# Side-chain swaps in a nanobody against an Rrf2 family regulator

The nanobody covered a surface of helices and adjoining loops on an Rrf2 family transcriptional regulator from Oscillospiraceae, a patch rich in charged and polar side chains. All structures and binding effects described here came from computation, not measurement.

Target sequence: MKFSAKAKYALKLLVDLAEHQNNGYISLSDISKRQNISKKYLEQIVPMLVKSGILCTNRGNKGGYMLNKPTYSCTVGDVLRATEGELIPVENPQYESDKPVAFVWEEIHNVMETCIDSISVQDIIEHQKNYFDYCI

Starting nanobody: EVQLVESGGGLVQAGGSLRLSCVASGIVKSLNYMAWYRQPPGNERDWVATINGDRLDYADSVKGRFTVSRDNAKNTLYLQMNSLEPEDTATYYCWDGRRQIWGQGTLVTVSS

Predicted starting complex, target first:
């Protein structure tokens, strides 16, 4: 199973935004400079995050973005569903003969869903702090 | 197909209480990751509370007054709202985080 580069950069974008928003909206140009990600690439990702309700926009002014909910309530699962769509290991059974093994795929799917929804954007921020503290 | 249906909204005086329900219909395994949002008249939809496994998180504006809970046997999410204020007036929406679906909403009006 491979997640797209959009998933990786979406997570980096959200962590950057969370650490720098300071109760205000953040421009993609600022994120692009800090994260060394092209602005055009961010423009592909951000609509997915807005559509999913992870980000909100500033309607009354120039473009800008902020988190639509706290970092501890935004999960890796939210992000992956926004960028990757449906996260199923095997499509629904097409035949009755497939149904006896369907529980295997359901178990794998449930374990994955539990894992990705147990990791918040806040957990990533805290892990990042521990990583740099350890390496310094 | 899974659908979320909210109920329990209505008109209540300030200081009163309401209990909202969100019933998941269809083939539902669990309601592990769910939330309540609300949309005040003329405003955007605001986050209210999340239940994610055993974690409960609340917006500051509702802490101590609102309680989210679920009953997996009934496929139902609840929002107990106490000490209601006029600013709690909104359409309340249930959200399923794993399925990325919204309910239709239930209107709560809190009169002064």
């Amino acid at each position: 199973m491979k997640f797209s580069a959009k998933a990786k950069y979406a997570l980096k974008l959200l962590v950057d935004l969370a650490e720098h928003q300071n109760n205000g909206y953040i421009s993609l140009s600022d994120i692009s400079k800090r994260q060394n990600i092209s602005k055009k690439y961010l423009e592909q990702i951000v609509p997915m995050l807005v559509k999913s309700g992870i980000l909100c926009t500033n309607r009354g002014n120039k473009g800008g973005y902020m988190l639509n909910k706290p970092t501890y309530s935004c999960t890796v699962g939210d992000v992956l569903r926004a960028t990757e769509g449906e996260l199923i290991p095997v499509e629904n059974p097409q035949y009755e003969s497939d149904k006896p093994v369907a529980f295997v795929w359901e178990e794998i799917h449930n374990v994955m869903e539990t894992c990705i929804d147990s990791i918040s954007v806040q957990d990533i921020i805290e892990h990042q702090k521990n990583y740099f503290d350890y390496c310094i | 197909e899974v659908q979320l249906v909210e109920s329990g909204g209505g008109l209540v005086q300030a200081g009163g209480s309401l209990r909202l329900s969100c019933v998941a219909s269809g083939i539902v395994k669990s309601l592990n990751y769910m939330a309540w949002y609300r949309q005040p008249p003329g405003n955007e939809r605001d986050w209210v509370a999340t239940i994610n496994g055993d974690r409960l998180d609340y917006a500051d504006s509702v802490k101590g007054r609102f309680t989210v809970s679920r009953d997996n046997a009934k496929n139902t999410l609840y929002l107990q709202m106490n000490s209601l204020e006029p600013e709690d007036t909104a359409t309340y929406y249930c959200w399923d985080g794993r399925r990325q679906i919204w309910g239709q909403g239930t209107l709560v009006t809190v009169s002064s």

Residues were numbered sequentially along each chain, not by an antibody scheme. Each round made one swap in the working design, the best sequence up to that point.

## Round 1: R98A

R98A seemingly had lower predicted affinity than the working design. In the binder's CDR3, R98 had formed a salt bridge with target D117, hydrogen-bonded to T114 and rested against E113. Its backbone had also bonded to target R81, despite their like charges. Alanine gave no reliable pose, plausibly because a methyl group could not replace those side-chain contacts.

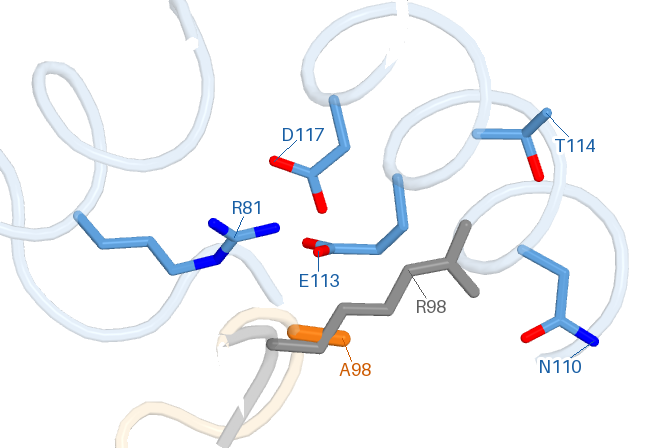
R98A, with the old side chain in gray, the new one in orange, and target residues including R81, E113, T114 and D117 in blue. Each close-up shows one of several predicted models, with close polar atoms joined by dashes; a bond that most other predictions lack is treated as absent in the text.

## Round 2: R98Y

The predicted interface for R98Y was likely worse than that of the working design. Tyrosine offered bulk and a hydroxyl in place of arginine, yet the variant could not be placed with confidence. Together with alanine, it suggested that the acidic target pair E113 and D117 favored a positive charge. R98 stayed.

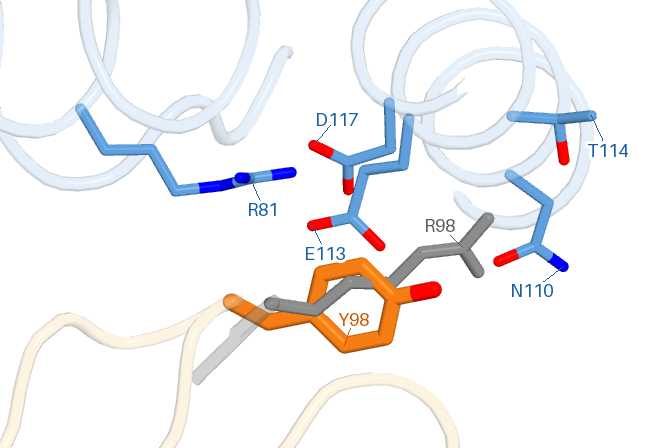
R98Y beside target R81, E113, T114 and D117.

## Round 3: N52E

For N52E, the affinity prediction was a steep decline from the working design. N52, in the binder's CDR2, had hydrogen-bonded to the backbone of target D117, and no dependable pose emerged with glutamate. The longer side chain lacked an amide donor and may have been repelled by D117.

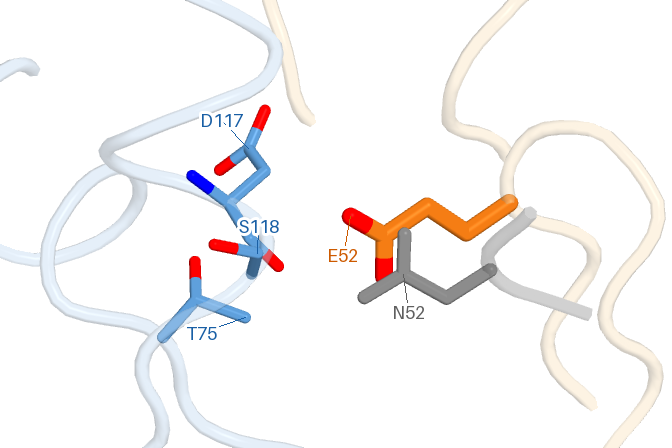
N52E with target T75, D117 and S118.

## Round 4: Y33F

Introduced into the binder, Y33F severely compromised predicted affinity. Y33 of CDR1 had lain against target T75, D78 and D117 and hydrogen-bonded to D78. Phenylalanine removed only the hydroxyl, yet the binding mode became uncertain, which pointed to the bond with D78 as important.

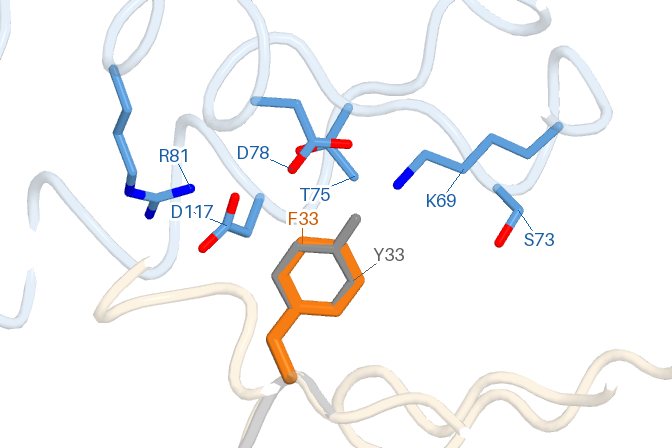
Y33F laid onto the earlier design's pose, near target T75, D78 and D117.

## Round 5: W95D

The W95D variant's computed affinity appeared lower than the working design's. W95, in the binder's CDR3, had only grazed target K69 and D78, and the aspartate variant had no trustworthy pose. Such light contacts did not explain the loss, though the large ring may have supported the binder's own loop.

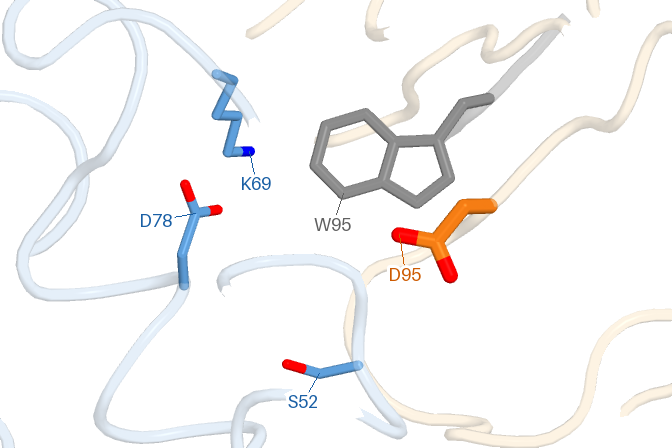
W95D with target S52, K69 and D78.

## Round 6: Y33H

The modelled interface for Y33H was likely far better than that of the working design. Histidine kept the hydrogen bond to target D78 and the packing against D117, but no longer packed against T75 or D78. In the binder's framework, Y37 gained packing and a hydrogen bond to the backbone of target G53, and W102 bonded to the backbone of target K51. Binder R98 lost its hydrogen bonds to target R81 and T114.

A smaller ring that could still bond to D78 may have let the framework settle closer. Y33H was carried forward.

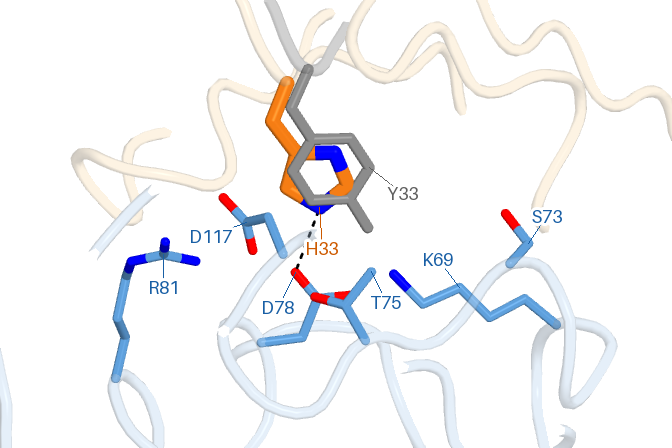
Y33H among target T75, D78, R81 and D117.

## Round 7: R55A

The affinity prediction for R55A was a decline from the new working design. R55, in the binder's CDR2, had leaned on target Y72, whereas alanine made no lasting contact. The long arginine side chain probably provided useful cover for the aromatic ring, and it was retained.

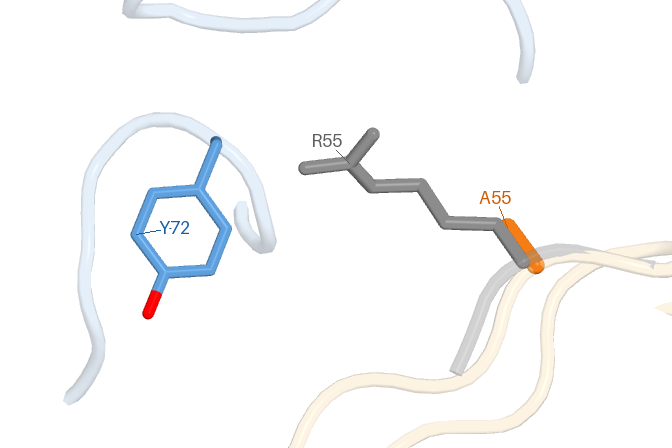
R55A next to target Y72.

## Round 8: R98E

Placed in the binder, R98E weakened predicted affinity. Arginine had packed against target R81 and E113 and paired with D117. Glutamate relieved the like-charge pairing with R81, but lost those contacts and put a negative charge near D117. As with alanine and tyrosine, giving up the positive charge seemed costly.

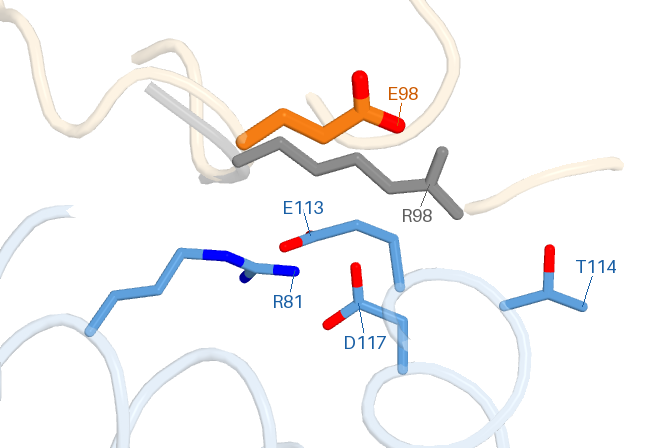
R98E with target R81, E113, T114 and D117.

## Round 9: K29H

K29H seemingly had about the same predicted affinity as the working design. K29, in the binder's CDR1, had formed a salt bridge with target E106, while histidine found no steady partner. The bridge apparently contributed little, as is common for ion pairs exposed to water. The swap was not kept.

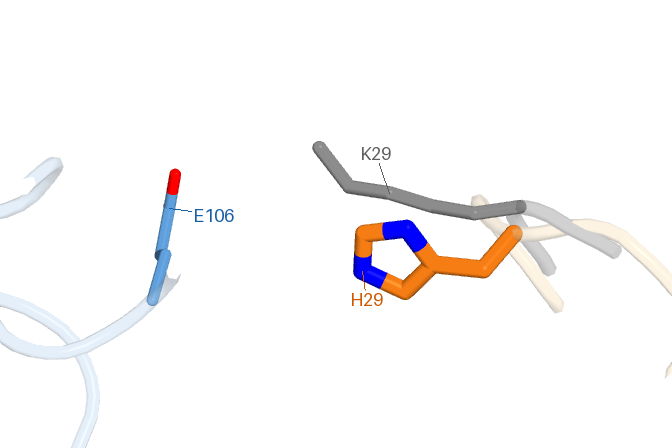
K29H and target E106.

## Round 10: D57V

The computed interface for D57V was likely far worse than the working design's. D57, in the binder's CDR2, had sat against target Y72 and S73. Valine kept only the Y72 contact, and a new hydrogen bond from binder R55 to the backbone of Y72 did not compensate. A branched, nonpolar side chain may have been a poor neighbor for the serine hydroxyl.

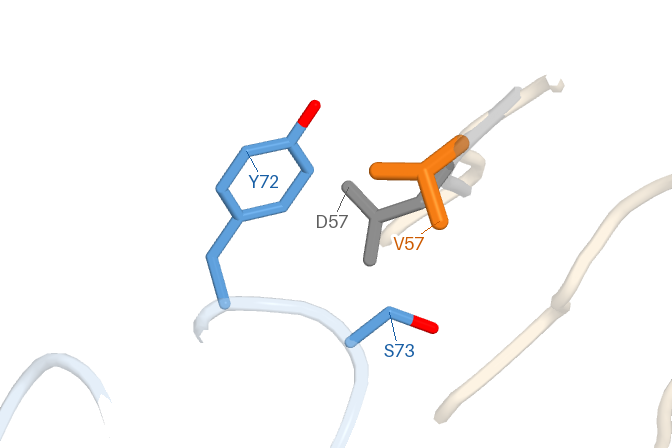
D57V beside target Y72 and S73.

## Round 11: D57N

For D57N, predicted affinity showed a large drop from the working design. Asparagine nearly matched the shape of the aspartate that had touched target Y72 and S73, but it yielded no convincing pose. This implied that the charged carboxylate mattered, beyond size or polarity alone.

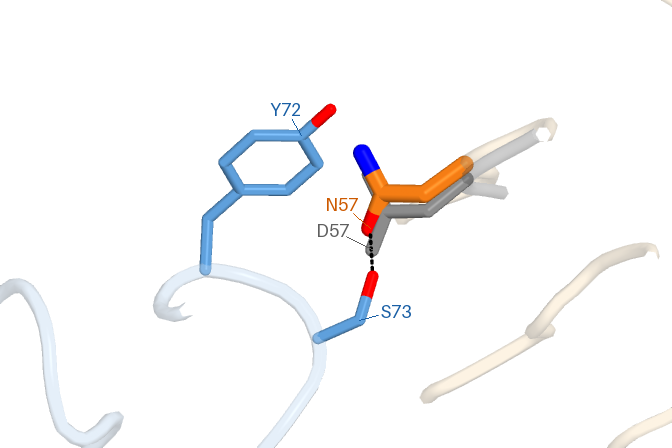
D57N with target Y72 and S73.

## Round 12: D57F

Introduced into the binder, D57F reduced expected affinity. Phenylalanine touched both target Y72 and S73, as aspartate had, so the contacts alone did not account for the decline. Aromatic packing may have partly offset the missing carboxylate, making the loss smaller than with valine or asparagine. D57 stayed.

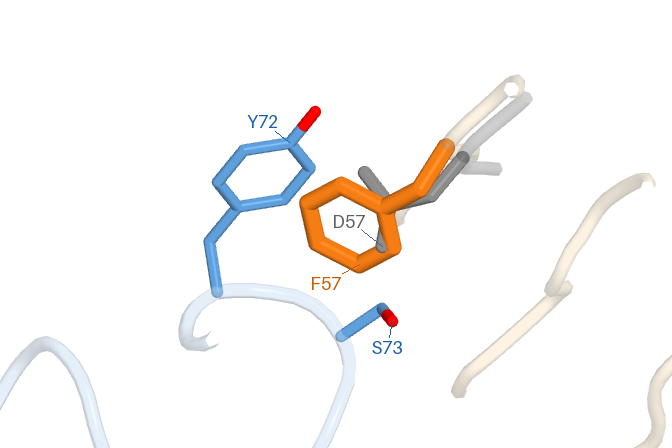
D57F near target Y72 and S73.

## Round 13: G97D

The G97D variant's modelled affinity seemed about equal to the working design's. G97, in the binder's CDR3, had only brushed target R81. Aspartate made a salt bridge and a backbone hydrogen bond with R81 and packed against target D78, but brought its charge close to both D78 and D117.

Elsewhere, binder H33 gained a hydrogen bond to target D117, binder W95 met target S52, and binder Y37 lost a hydrogen bond to target K69. Repulsion plausibly cancelled the gains, and the swap was not kept.

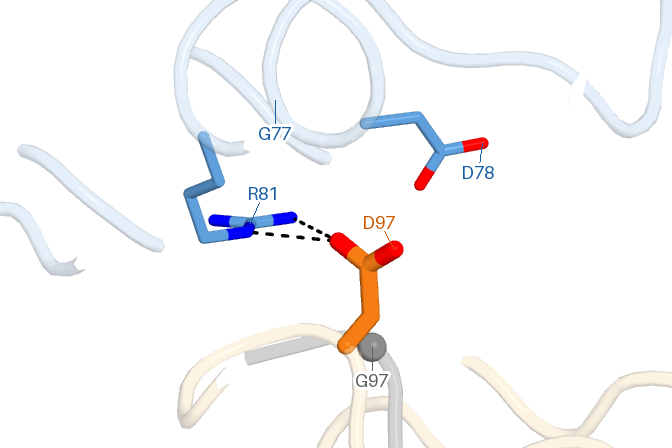
G97D with target G77, D78 and R81.

## Round 14: G97N

The predicted interface for G97N was likely better than that of the working design. Where glycine had scarcely reached the target, asparagine hydrogen-bonded to both D78 and R81 and packed against D78. The changes at binder H33, W95 and Y37 matched those seen with aspartate, so the advantage probably lay in a neutral amide that could engage both charges without repulsion. G97N was carried forward alongside Y33H.

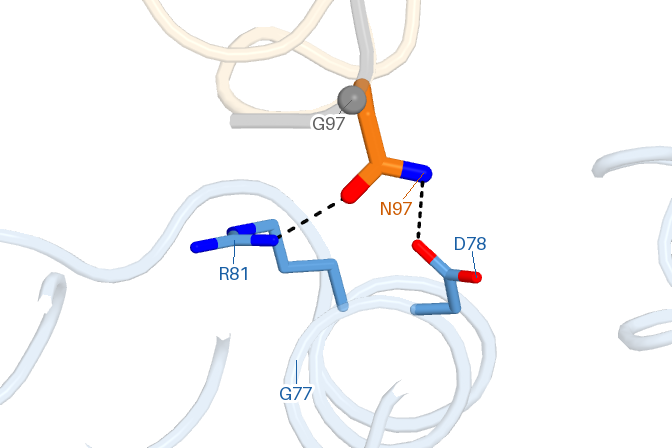
G97N beside target G77, D78 and R81.

## Round 15: N52K

The affinity prediction for N52K was a decline from the working design. Lysine exchanged the hydrogen bond to the backbone of target D117 for one to T75, plus salt bridges with D78 and D117. However, binder H33 lost its packing against D117, and binder D57 no longer rested on target Y72 and S73. With glutamate also unfavorable, this site seemed to suit a short amide better than a longer side chain of either charge.

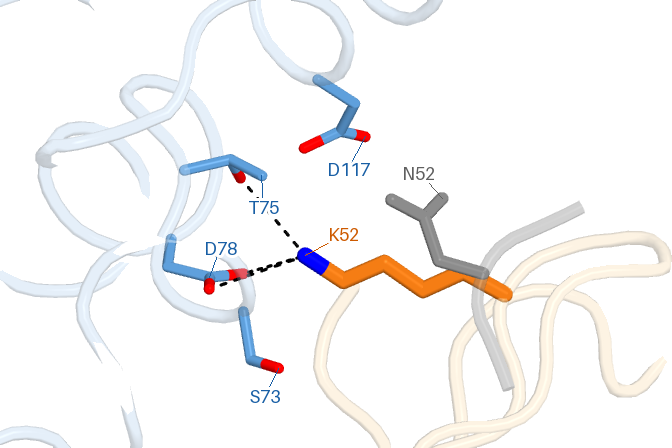
N52K with target S73, T75, D78 and D117.

## Round 16: R99K

Placed in the binder, R99K left predicted affinity essentially unchanged. R99 of CDR3 had made only glancing contact with target E86, whereas lysine packed against it and formed a salt bridge. Binder K29 meanwhile lost its bridge to target E106. Neither ion pair appeared decisive, and R99 stayed.

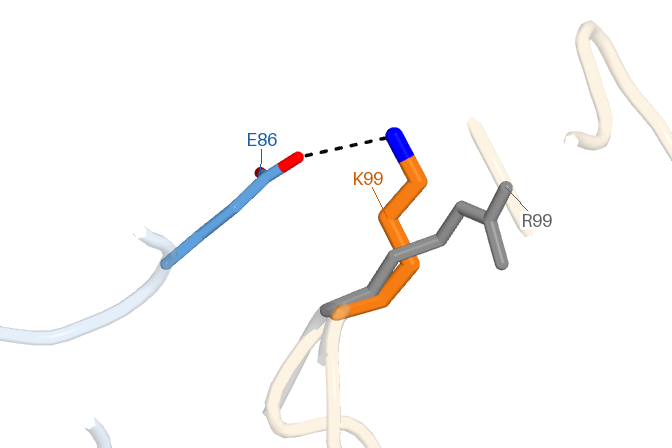
R99K next to target E86.

## The final design

The best design overall carried Y33H/G97N and was predicted to bind far better than the starting nanobody, with a confidently modelled interface.

Final sequence: EVQLVESGGGLVQAGGSLRLSCVASGIVKSLNHMAWYRQPPGNERDWVATINGDRLDYADSVKGRFTVSRDNAKNTLYLQMNSLEPEDTATYYCWDNRRQIWGQGTLVTVSS

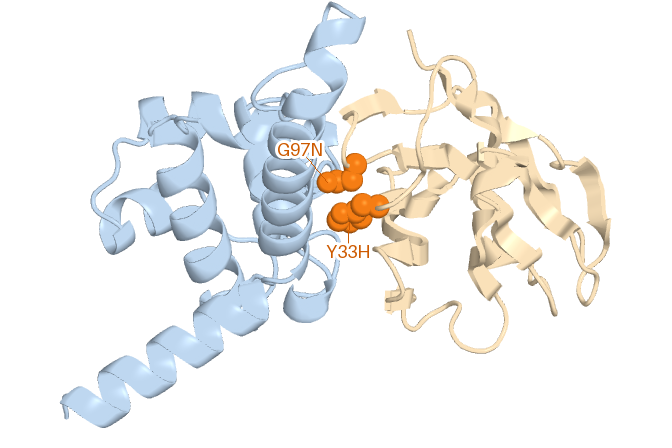
The whole final complex, with the target in pale blue, the binder in pale orange and the Y33H/G97N side chains as orange spheres.

## What this target wanted from a binder

The predictions favored compact hydrogen-bonding side chains around target D78, R81 and D117. On the binder, histidine at 33 bonded to both aspartates, asparagine at 97 linked D78 and R81, and asparagine at 52 reached the backbone of D117. Arginine was preferred at 98, where it finally formed salt bridges with target E113 and D117.

Near target Y72 and S73, the models favored binder R55 and especially D57, which ended with a hydrogen bond to S73. Tryptophan was preferred over aspartate at binder position 95. The framework added contacts that no swap tested directly: W47 lay across target N68, K69, P70 and S73, while Y37, E44, R45 and W102 supplied hydrogen bonds.

The predictions argued against removing the binder's hydrogen-bonding group at 33, its carboxylate at 57 or its positive charge at 98, and against long, charged side chains at 52. New salt bridges at 52, 97 and 99 brought no predicted gain. The models instead favored modestly sized polar groups that engaged the target's charges without placing like charges together.